Client: This site poses a mixed chemical problem: greasy leucines and a tyrosine sit among many acids, with a few lysines close by. A binder has to cover the grease without stranding charge. The target is a bacterial gamma-glutamylcyclotransferase AIG2-like domain-containing protein, and the binder is a 73-residue chain with two long helices joined by a loop.
Target sequence: MQELLFSYGTLQKGKVQQELFGRPLRGMPDTLKGYALSTIEIKDASVLEKSEQPYHLIAVPSSDRAMAIEGTVYTITTDELHKADLYETEDYKRVKVTLLSGKEAWVYVAV
Starting binder sequence: SIAERIREYQELLALNKRWLAKQQRLAREAEELGIELTDALARHARRRIAQIQRSIRQAERLIRERKAELAAQ

Predicted starting complex, target first:
Amino acid sequence: MQELLFSYGTLQKGKVQQELFGRPLRGMPDTLKGYALSTIEIKDASVLEKSEQPYHLIAVPSSDRAMAIEGTVYTITTDELHKADLYETEDYKRVKVTLLSGKEAWVYVAV
Amino acid sequence: SIAERIREYQELLALNKRWLAKQQRLAREAEELGIELTDALARHARRRIAQIQRSIRQAERLIRERKAELAAQ
């Protein structure tokens, strides 16, 4: 029934939480080791003909053990996890990780 | 080159088709599971599907146009 979700991005914003879940979330700070923040270009046909490329922040696995991402872990329902999947979408996959705290949580990382 | 542009558009087309299938699957699953979406999330999901569909149509048009251009050389 309940899941843990680690967020390093816009899901940490109260307005996003309200729009996505209809409620604010309470979370605890935590750290994801072995990943680094990178940028990813959105690839669609109209972007290829324009000079400007939109970018997203995304967690990418890193061989550098010192690399880590700070974020917030939230307790959510299984239904709310599905809502998060609808929100985060195309450039991400959802994986289960062990956070620095020892908690096992879902996180959205590079596909 | 024109041929390189065609290949790039074909790769984007394939990517957007996979994105569309994923988004449509997530929407169907929410409905099947009886998950009640907020109005904002429902609009976001619909807008994302429409955006991907527009990108697919544009990629298909660009491929057709570049193939015709290549054939005319």
């Amino acid at each position: 029934m309940q899941e843990l979700l680690f967020s390093y991005g816009t899901l940490q914003k109260g307005k996003v939480q309200q729009e996505l879940f209809g409620r604010p979330l309470r979370g605890m700070p935590d750290t994801l080791k072995g990943y680094a923040l990178s940028t990813i270009e959105i690839k669609d046909a109209s972007v290829l003909e324009k000079s400007e490329q939109p970018y997203h922040l995304i967690a990418v696995p890193s061989s550098d053990r010192a690399m880590a991402i700070e974020g917030t872990v939230y307790t959510i329902t299984t239904d709310e996890l599905h809502k998060a999947d609808l929100y985060e979408t195309e450039d991400y996959k959802r994986v289960k990780v062990t956070l620095l705290s020892g908690k096992e949580a879902w996180v959205y990382v590079a596909v | 080159s024109i041929a390189e542009r065609i290949r790039e558009y074909q790769e984007l087309l394939a990517l957007n088709k996979r994105w569309l299938a994923k988004q449509q699957r997530l929407a169907r699953e929410a409905e099947e599971l009886g998950i009640e979406l907020t109005d904002a999330l429902a609009r976001h999901a619909r807008r994302r599907i429409a955006q991907i569909q527009r990108s697919i149509r544009q990629a298909e048009r660009l491929i057709r146009e570049r193939k015709a251009e290549l054939a005319a050389q």

Consultant: One caution covers everything below. The structures are models, and each stated effect on binding comes from a computed score of the interface, not from an experiment. The starting design is the first running best.

Client: The first mutant combines leucine 12 to valine in helix 1, leucine 37 to tyrosine in the loop, and alanine 40 to valine and alanine 59 to leucine in helix 2. Leu12 packs against the target's Lys43, Asp44, Ala45 and Leu48, Leu37 against its Leu86, and Ala40 against its Glu19; Ala59 only grazes its Ala45. Which is predicted to bind more strongly, mutant or running best?

Consultant: The running best, by a large predicted margin, so it stays. The mutant's model settles on no dependable placement, so there are no new contacts to read, and nothing shows which of the four mutations does the harm.

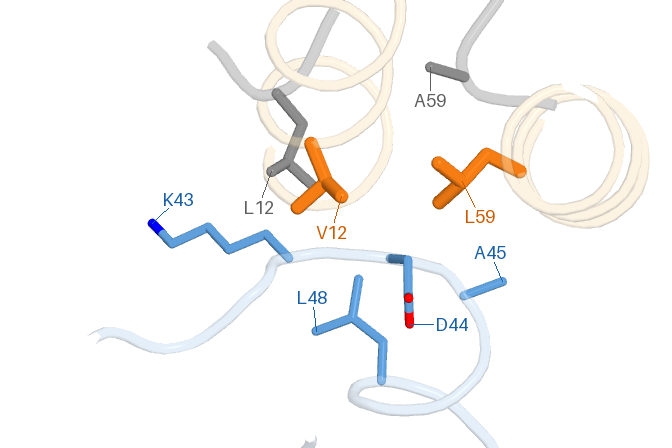
Close-up of leucine 12 to valine and alanine 59 to leucine with the target's Lys43, Asp44, Ala45 and Leu48; old side chains are gray, new ones orange and target residues blue. In every panel, a dashed line is a polar contact in that particular model; the text follows the consensus of the predictions, so the two can differ.

Client: Next come tryptophan 19 to phenylalanine and glutamate 29 to glutamine in helix 1, with serine 55 to asparagine in helix 2. Trp19 packs on the target's Glu90, Glu29 on its His82 and Ser55 on its Asp44. Does this mutant gain or lose affinity?

Consultant: It is predicted to lose affinity, and the running best is kept. Again the modelled complex finds no reliable arrangement. Phenylalanine keeps an aromatic ring at position 19, so loss of aromaticity there cannot be the explanation.

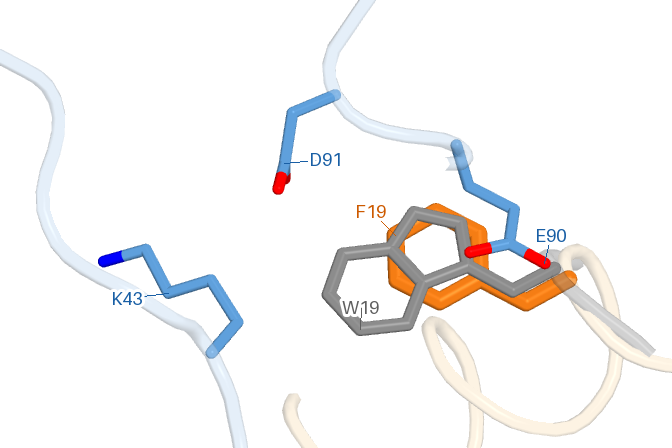
Close-up of tryptophan 19 to phenylalanine with the target's Lys43, Glu90 and Asp91.

Client: What happens to affinity with leucine 12 to isoleucine, leucine 26 to lysine and alanine 27 to proline in helix 1, plus alanine 40 to serine in helix 2? Leu12 and Ala40 have the contacts already described. Leu26 packs on the target's Asp85 and Leu86, and its backbone hydrogen-bonds to His82. Ala27 just brushes Leu86.

Consultant: Affinity is predicted to fall sharply, so nothing carries forward. No trustworthy placement emerges. A likely contributor is proline, which tends to disrupt a helix, though the other three mutations could also matter.

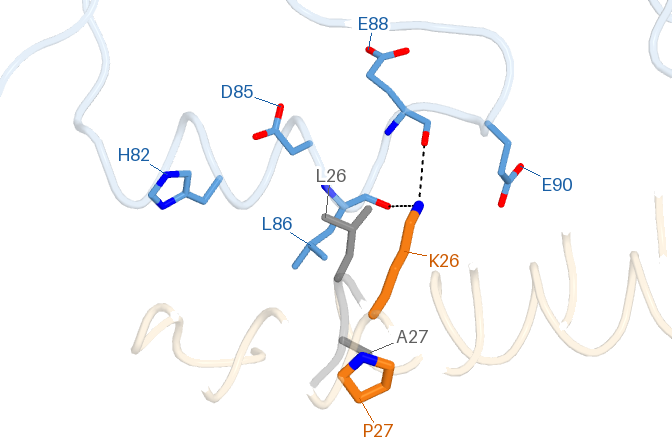
Close-up of leucine 26 to lysine and alanine 27 to proline with the target's His82, Asp85, Leu86, Glu88 and Glu90.

Client: Now glutamine 23 to histidine, alanine 27 to valine and alanine 30 to proline in helix 1, with glutamine 58 to isoleucine in helix 2. Gln23 lightly touches the target's Leu86 and Glu90, and Ala27 its Leu86. Ala30 offers a backbone hydrogen bond to His82, and Gln58 packs on Ala45 and Ser46. What is the predicted consequence?

Consultant: Decline, and a large one in the prediction; the running best is unchanged. The model gives no firm pose. Proline within a helix is again a plausible culprit, but the mutations are not separated.

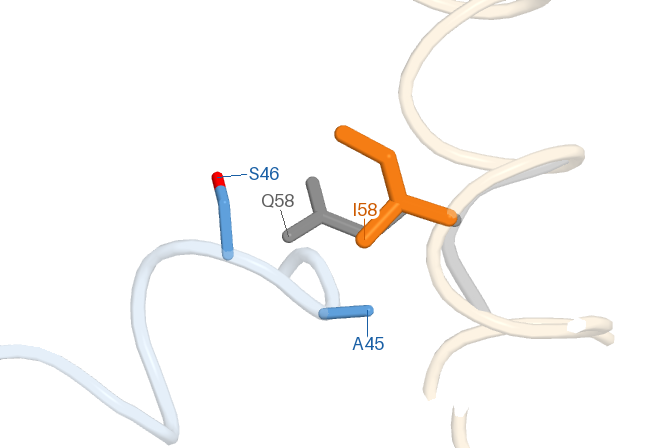
Close-up of glutamine 58 to isoleucine, laid onto the earlier design's pose, with the target's Ala45 and Ser46.

Client: Consider leucine 12 to arginine in helix 1, with alanine 40 to glutamine and glutamine 51 to arginine in helix 2. Leu12 packs on the target's Lys43, Asp44, Ala45 and Leu48, Ala40 on its Glu19, and Gln51 has no steady contact. Is this a gain-of-binding mutant?

Consultant: Yes, it is predicted to gain binding, and it becomes the running best. Arg51 now forms a salt bridge with the target's Asp44, while Arg12 makes only light contact with Lys43 and Asp44. Gln40 still packs on Glu19. The binder's Arg48 exchanges its salt bridge with Glu90 for a hydrogen bond to the backbone of Leu86. The new charge pairing at 51 probably helps, although the three mutations arrive together.

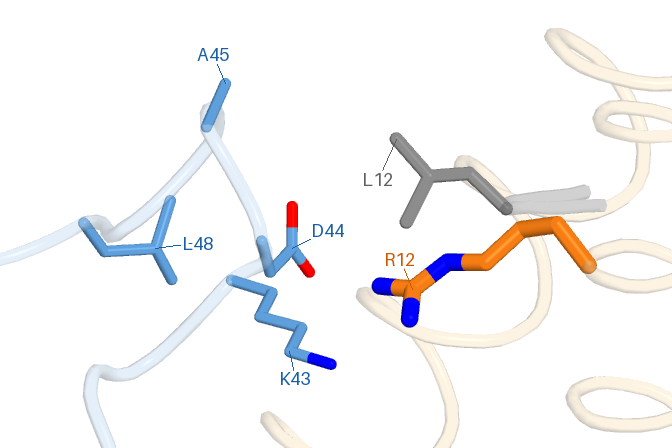
Close-up of leucine 12 to arginine with the target's Lys43, Asp44, Ala45 and Leu48.

Client: On that design, take alanine 27 to aspartate in helix 1, isoleucine 35 to leucine in the loop and arginine 48 to aspartate in helix 2. Ala27 barely reaches the target's Leu86. Ile35 packs on Asp79, His82 and Lys83, and Arg48 hydrogen-bonds to the backbone of Leu86, Tyr87 and Glu88. Would it be preferred over the running best?

Consultant: No, the running best is predicted to bind far better and stays. The mutant has no settled pose. Placing a negative aspartate at 48, near the target's acids, is a likely problem, but it is not tested alone.

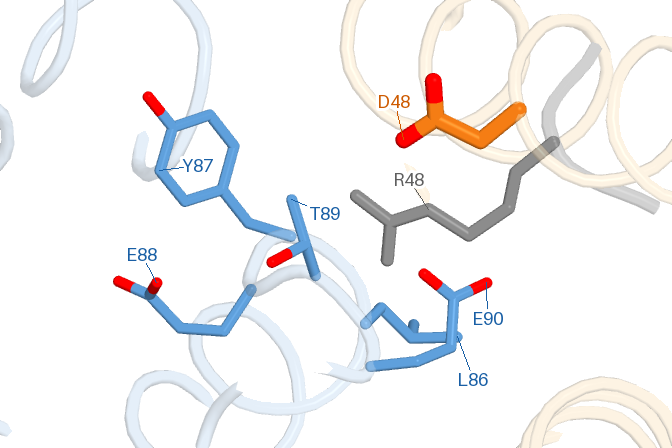
Close-up of arginine 48 to aspartate, laid onto the earlier design's pose, with the target's Leu86, Tyr87, Glu88, Thr89 and Glu90.

Client: Rank tryptophan 19 to leucine in helix 1, together with glutamine 40 to alanine in helix 2, against the running best. Trp19 packs on the target's Glu90 and Gln40 on its Glu19.

Consultant: The mutant is predicted to be stronger and becomes the running best. Leu19 still packs on Glu90 and Ala40 on Glu19, and the backbone at 40 gains a hydrogen bond to the target's Lys50. Smaller side chains appear sufficient at both positions, though their separate effects are unknown.

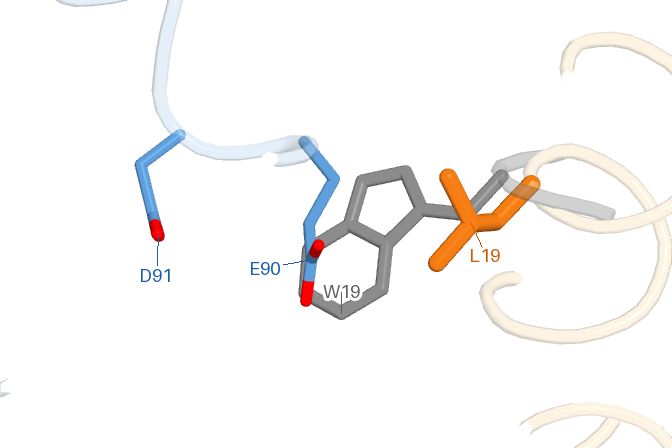
Close-up of tryptophan 19 to leucine with the target's Glu90 and Asp91.

Client: Two helix 2 mutations follow: histidine 44 to valine and isoleucine 52 to tyrosine. His44 packs on the target's Val47 and Tyr87 and hydrogen-bonds to the backbone of Tyr87; Ile52 has no steady contact. Is affinity gained or lost?

Consultant: Neither; predicted affinity is about the same, and the running best stays. Val44 packs on Ser46 and Val47, while Tyr52 packs on and hydrogen-bonds to the target's Glu90. The new polar contact may offset the hydrogen bond lost at 44.

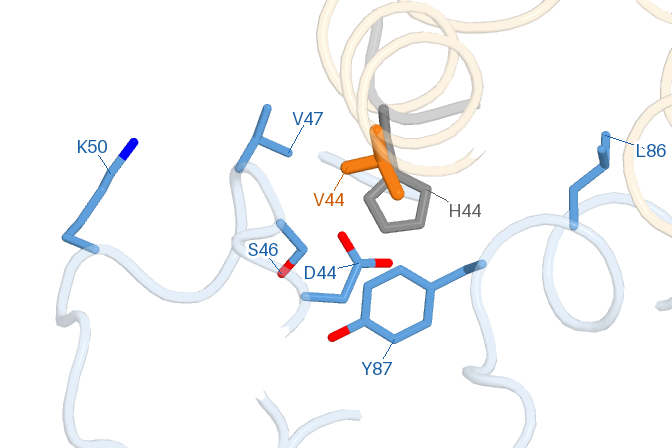
Close-up of histidine 44 to valine with the target's Asp44, Ser46, Val47, Lys50, Leu86 and Tyr87.

Client: What happens to affinity when threonine 38 to lysine in the loop joins histidine 44 to leucine in helix 2? Thr38 packs on the target's Glu19 and hydrogen-bonds to its backbone. His44 has the contacts just described.

Consultant: Affinity is predicted to drop heavily, so the pair is not adopted. The model cannot place this mutant dependably. Lysine's charge should suit nearby Glu19, so simple charge matching does not account for the result.

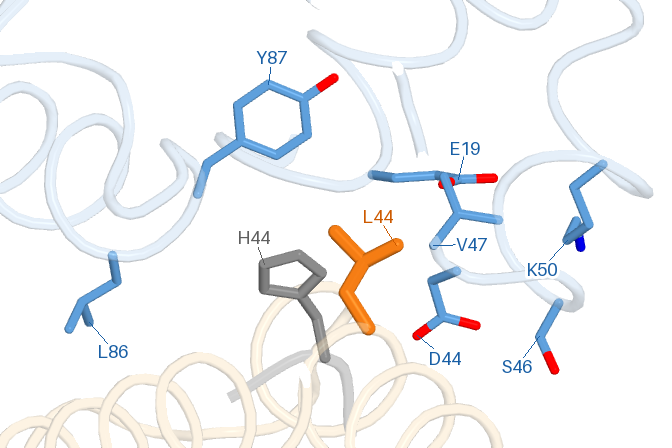
Close-up of histidine 44 to leucine with the target's Glu19, Asp44, Ser46, Val47, Lys50, Leu86 and Tyr87.

Client: Four helix 1 mutations come together: lysine 22 to glycine, glutamine 23 to isoleucine, leucine 26 to glutamate and alanine 30 to proline. Lys22 skims the target's Tyr92, Gln23 its Leu86, and Ala30 its His82 and Leu86. Leu26 packs on Asp85 and Leu86, with its backbone bonded to His82. The predicted effect?

Consultant: Decline, again large, and the running best holds. No stable placement is found. Glutamate at 26 would put a negative charge beside the target's Asp85, a plausible cost among several.

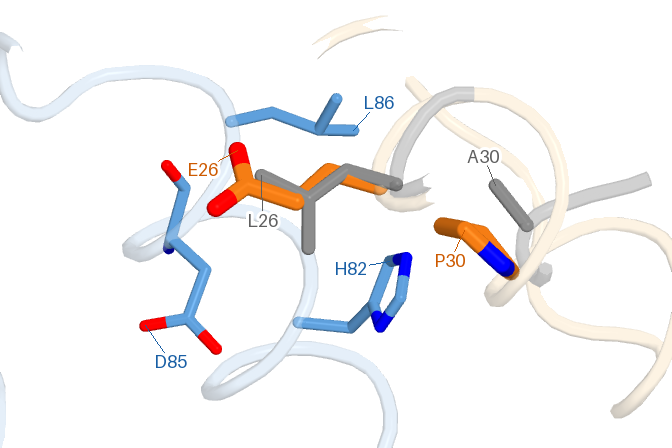
Close-up of leucine 26 to glutamate and alanine 30 to proline, laid onto the earlier design's pose, with the target's His82, Asp85 and Leu86.

Client: Should alanine 27 to tryptophan in helix 1, glutamate 36 to serine in the loop and arginine 51 to methionine in helix 2 count as a gain of binding? Ala27 grazes the target's Leu86, the backbone at 36 hydrogen-bonds to Lys83, and Arg51 packs on and salt-bridges Asp44.

Consultant: No, it is predicted to lose binding, and the running best remains. Trp27 still only grazes Leu86, and Ser36 keeps the backbone bond. Met51 touches nothing steadily, and Arg48 loses its hydrogen bonds to the backbone of Leu86, Tyr87 and Glu88. Gln23 and Lys22 gain backbone-directed bonds to Leu86 and Tyr92, but Arg12 now sits near the like-charged Lys43. Uncharged methionine cannot pair with Asp44, which probably contributes.

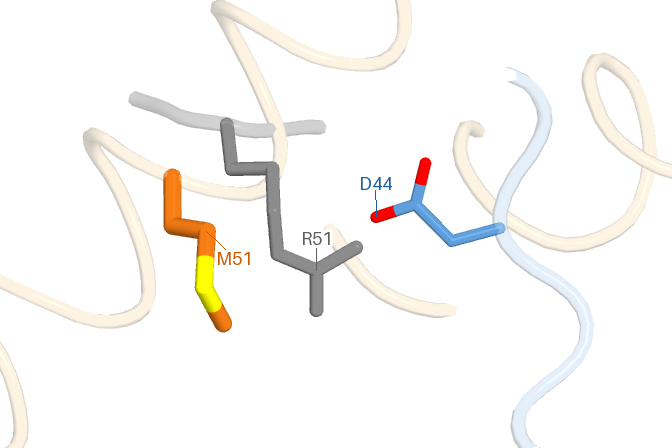
Close-up of arginine 51 to methionine with the target's Asp44.

Client: Histidine 44 to valine and isoleucine 52 to tyrosine return, now with glutamate 29 to glutamine in helix 1 and leucine 62 to lysine in helix 2. Glu29 packs on the target's His82, His44 on Val47 and Tyr87 with a hydrogen bond to the latter's backbone, and neither Ile52 nor Leu62 has a steady contact. Is this mutant preferred?

Consultant: Yes, it is predicted to bind better and becomes the running best. Gln29 still packs on His82, Val44 packs on Ser46 and Tyr87, and Tyr52 packs on and hydrogen-bonds to Glu90. Lys62 touches nothing steadily, while Gln23 gains a hydrogen bond to the backbone of Leu86. Since the mutations at 44 and 52 alone are neutral, the gain needs 29, 62 or the combination; the contacts do not say which.

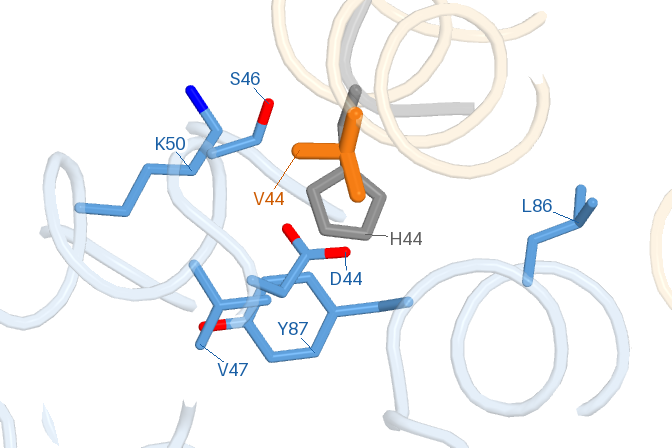
Close-up of histidine 44 to valine with the target's Asp44, Ser46, Val47, Lys50, Leu86 and Tyr87.

Client: Rank this helix 2 set against the running best: leucine 41 to serine, valine 44 to alanine, alanine 45 to leucine and arginine 48 to lysine. Leu41 packs on the target's Lys83, Leu86 and Tyr87, Val44 on Ser46 and Tyr87, and Ala45 barely meets Leu86. Arg48 salt-bridges Asp44, hydrogen-bonds to the backbone of Leu86, Tyr87 and Glu88, and packs on Thr89.

Consultant: The running best is predicted to be much stronger and stays. The mutant lacks a reliable pose. Polar serine probably suits greasy Leu86 poorly; lysine keeps the positive charge at 48, so charge loss is not the cause there.

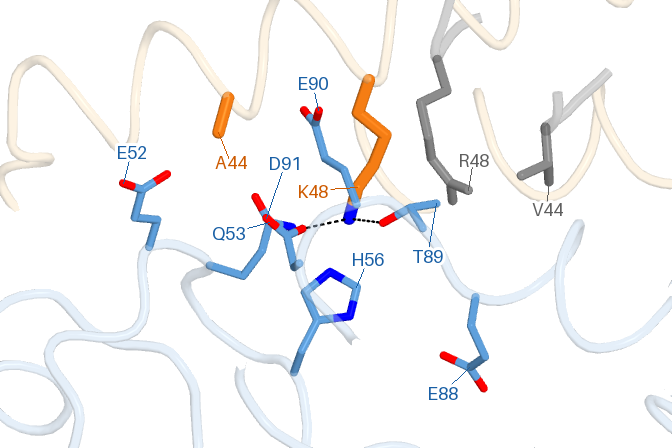
Close-up of arginine 48 to lysine and valine 44 to alanine with the target's Glu52, Gln53, His56, Glu88, Thr89, Glu90 and Asp91.

Client: Does arginine 48 to glutamate with arginine 51 to histidine, both in helix 2, gain or lose affinity? Arg48 has the contacts just listed; Arg51 packs on the target's Asp44 and salt-bridges both Asp44 and Glu90.

Consultant: It is predicted to lose a great deal of affinity, so both arginines remain. No dependable pose appears. Glutamate at 48 reverses the charge facing Asp44, which likely repels, though histidine at 51 may share the blame.

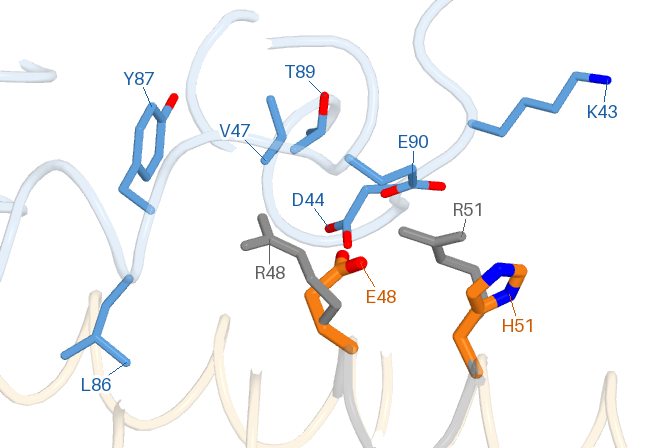
Close-up of arginine 48 to glutamate and arginine 51 to histidine, laid onto the earlier design's pose, with the target's Lys43, Asp44, Val47, Leu86, Tyr87, Thr89 and Glu90.

Client: What becomes of affinity with alanine 27 to methionine in helix 1, glutamate 36 to leucine in the loop, and leucine 41 to valine and valine 44 to leucine in helix 2? Ala27 grazes the target's Leu86, the backbone at 36 bonds to Lys83, Leu41 packs on Lys83, Leu86 and Tyr87, and Val44 on Ser46 and Tyr87.

Consultant: Affinity is predicted to fall steeply, and the running best stands. Yet the model does place this mutant. Met27 packs on Leu86, Leu36 keeps the backbone bond, Val41 packs on Leu20 and Leu86, and Leu44 reaches the target's Asp44, Leu48 and Tyr87. Gln23 loses its bond to the backbone of Leu86. These changes do not readily explain so large a fall.

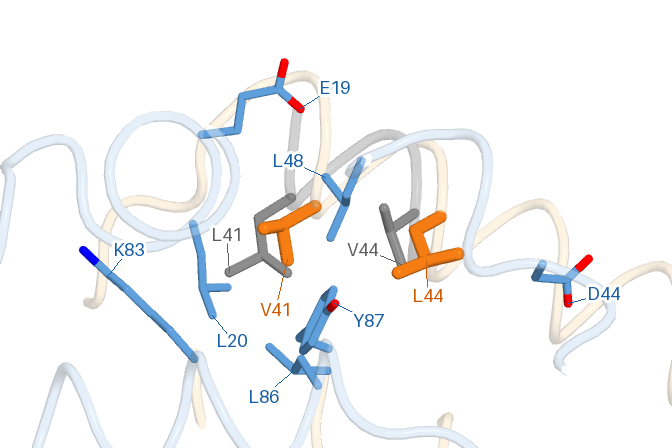
Close-up of leucine 41 to valine and valine 44 to leucine with the target's Glu19, Leu20, Asp44, Leu48, Lys83, Leu86 and Tyr87.

Client: Another set pairs leucine 26 to histidine in helix 1 with leucine 41 to glutamate, valine 44 to serine and arginine 51 to lysine in helix 2. Leu26 packs on the target's Asp85 and Leu86 and its backbone bonds to His82; the other three have the contacts already given for the running best. A verdict on the predicted effect?

Consultant: Decline, a large one, with nothing carried forward. The modelled pose is unreliable. Three greasy residues near Leu86 or Tyr87 become polar or charged, a likely cost; lysine at least preserves the charge at 51.

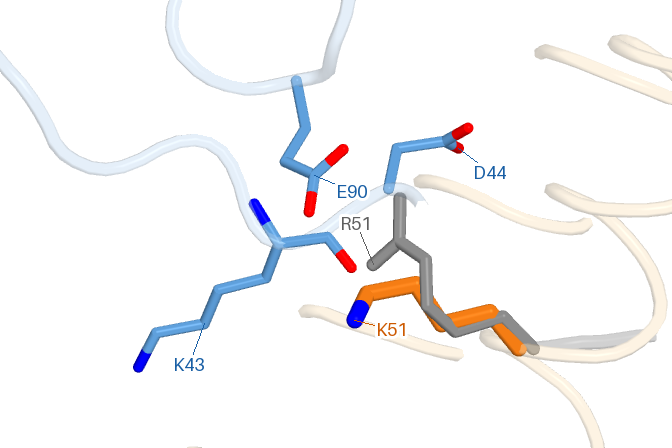
Close-up of arginine 51 to lysine, laid onto the earlier design's pose, with the target's Lys43, Asp44 and Glu90.

Client: Is arginine 18 to histidine in helix 1, with alanine 45 to valine in helix 2, a gain-of-binding mutant? Arg18 has no steady contact, and Ala45 barely touches the target's Leu86.

Consultant: No, predicted binding is neutral, and the running best is retained. His18 also touches nothing steadily. Val45 does pack on Leu86, but that extra greasy contact brings no predicted advantage.

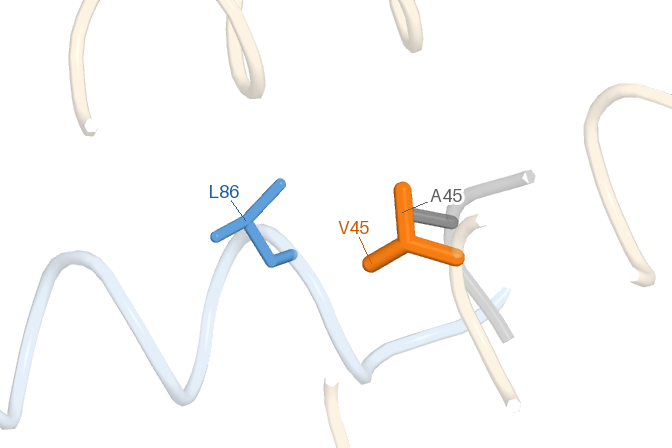
Close-up of alanine 45 to valine with the target's Leu86.

Client: Which design stands as the overall best, and how does it differ from the start?

Consultant: It is the mutant that brought in Gln29, Val44, Tyr52 and Lys62, on top of Arg12, Leu19 and Arg51 from earlier rounds. Position 40 is back to its original alanine. Binding is predicted to be far better than the start.
Final binder sequence: SIAERIREYQERLALNKRLLAKQQRLARQAEELGIELTDALARVARRRIARYQRSIRQAERKIRERKAELAAQ

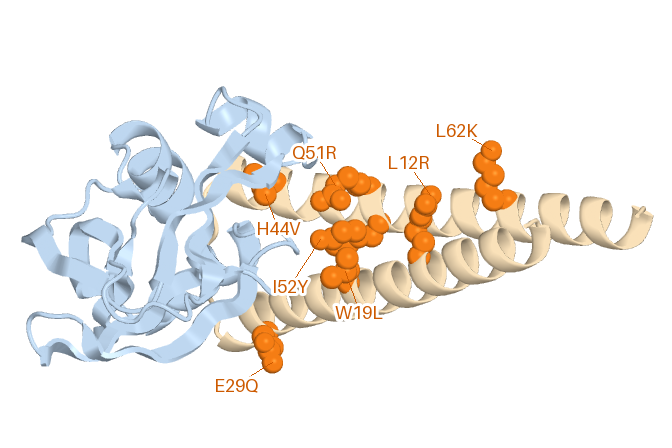
The whole final complex, with the target pale blue, the binder pale orange, and the side chains that differ from the start shown as orange spheres.

Client: What, then, does this target want from a binder?

Consultant: The predictions favor a greasy core flanked by positive charge. Leu26 and Leu41 cover the target's Leu86, with Leu41 also meeting Tyr87; every mutant with a polar or charged residue at either position falls, though always in company. Position 44 accepts valine beside Tyr87, while sets carrying leucine, alanine or serine there lose.

In helix 2, arginine is favored at 48 and 51, facing Asp44, Glu90 and the backbone of residues 86 to 88. Acids at 48 look especially risky. Lysine appears only in losing sets at both positions, so positive charge alone may not be enough. Tyr52 adds a polar contact to Glu90, but its own value is unproven.

Around the edges, leucine at 19 and alanine at 40 are compatible with the best prediction, and Thr38 is worth keeping for its bond to the backbone of Glu19. At 12, arginine appears in a winning set while valine and isoleucine appear in losing ones, but its contacts are slight. Avoid proline at 27 or 30 within helix 1. Because most mutations arrive in groups, these are leanings to test one at a time, not settled rules.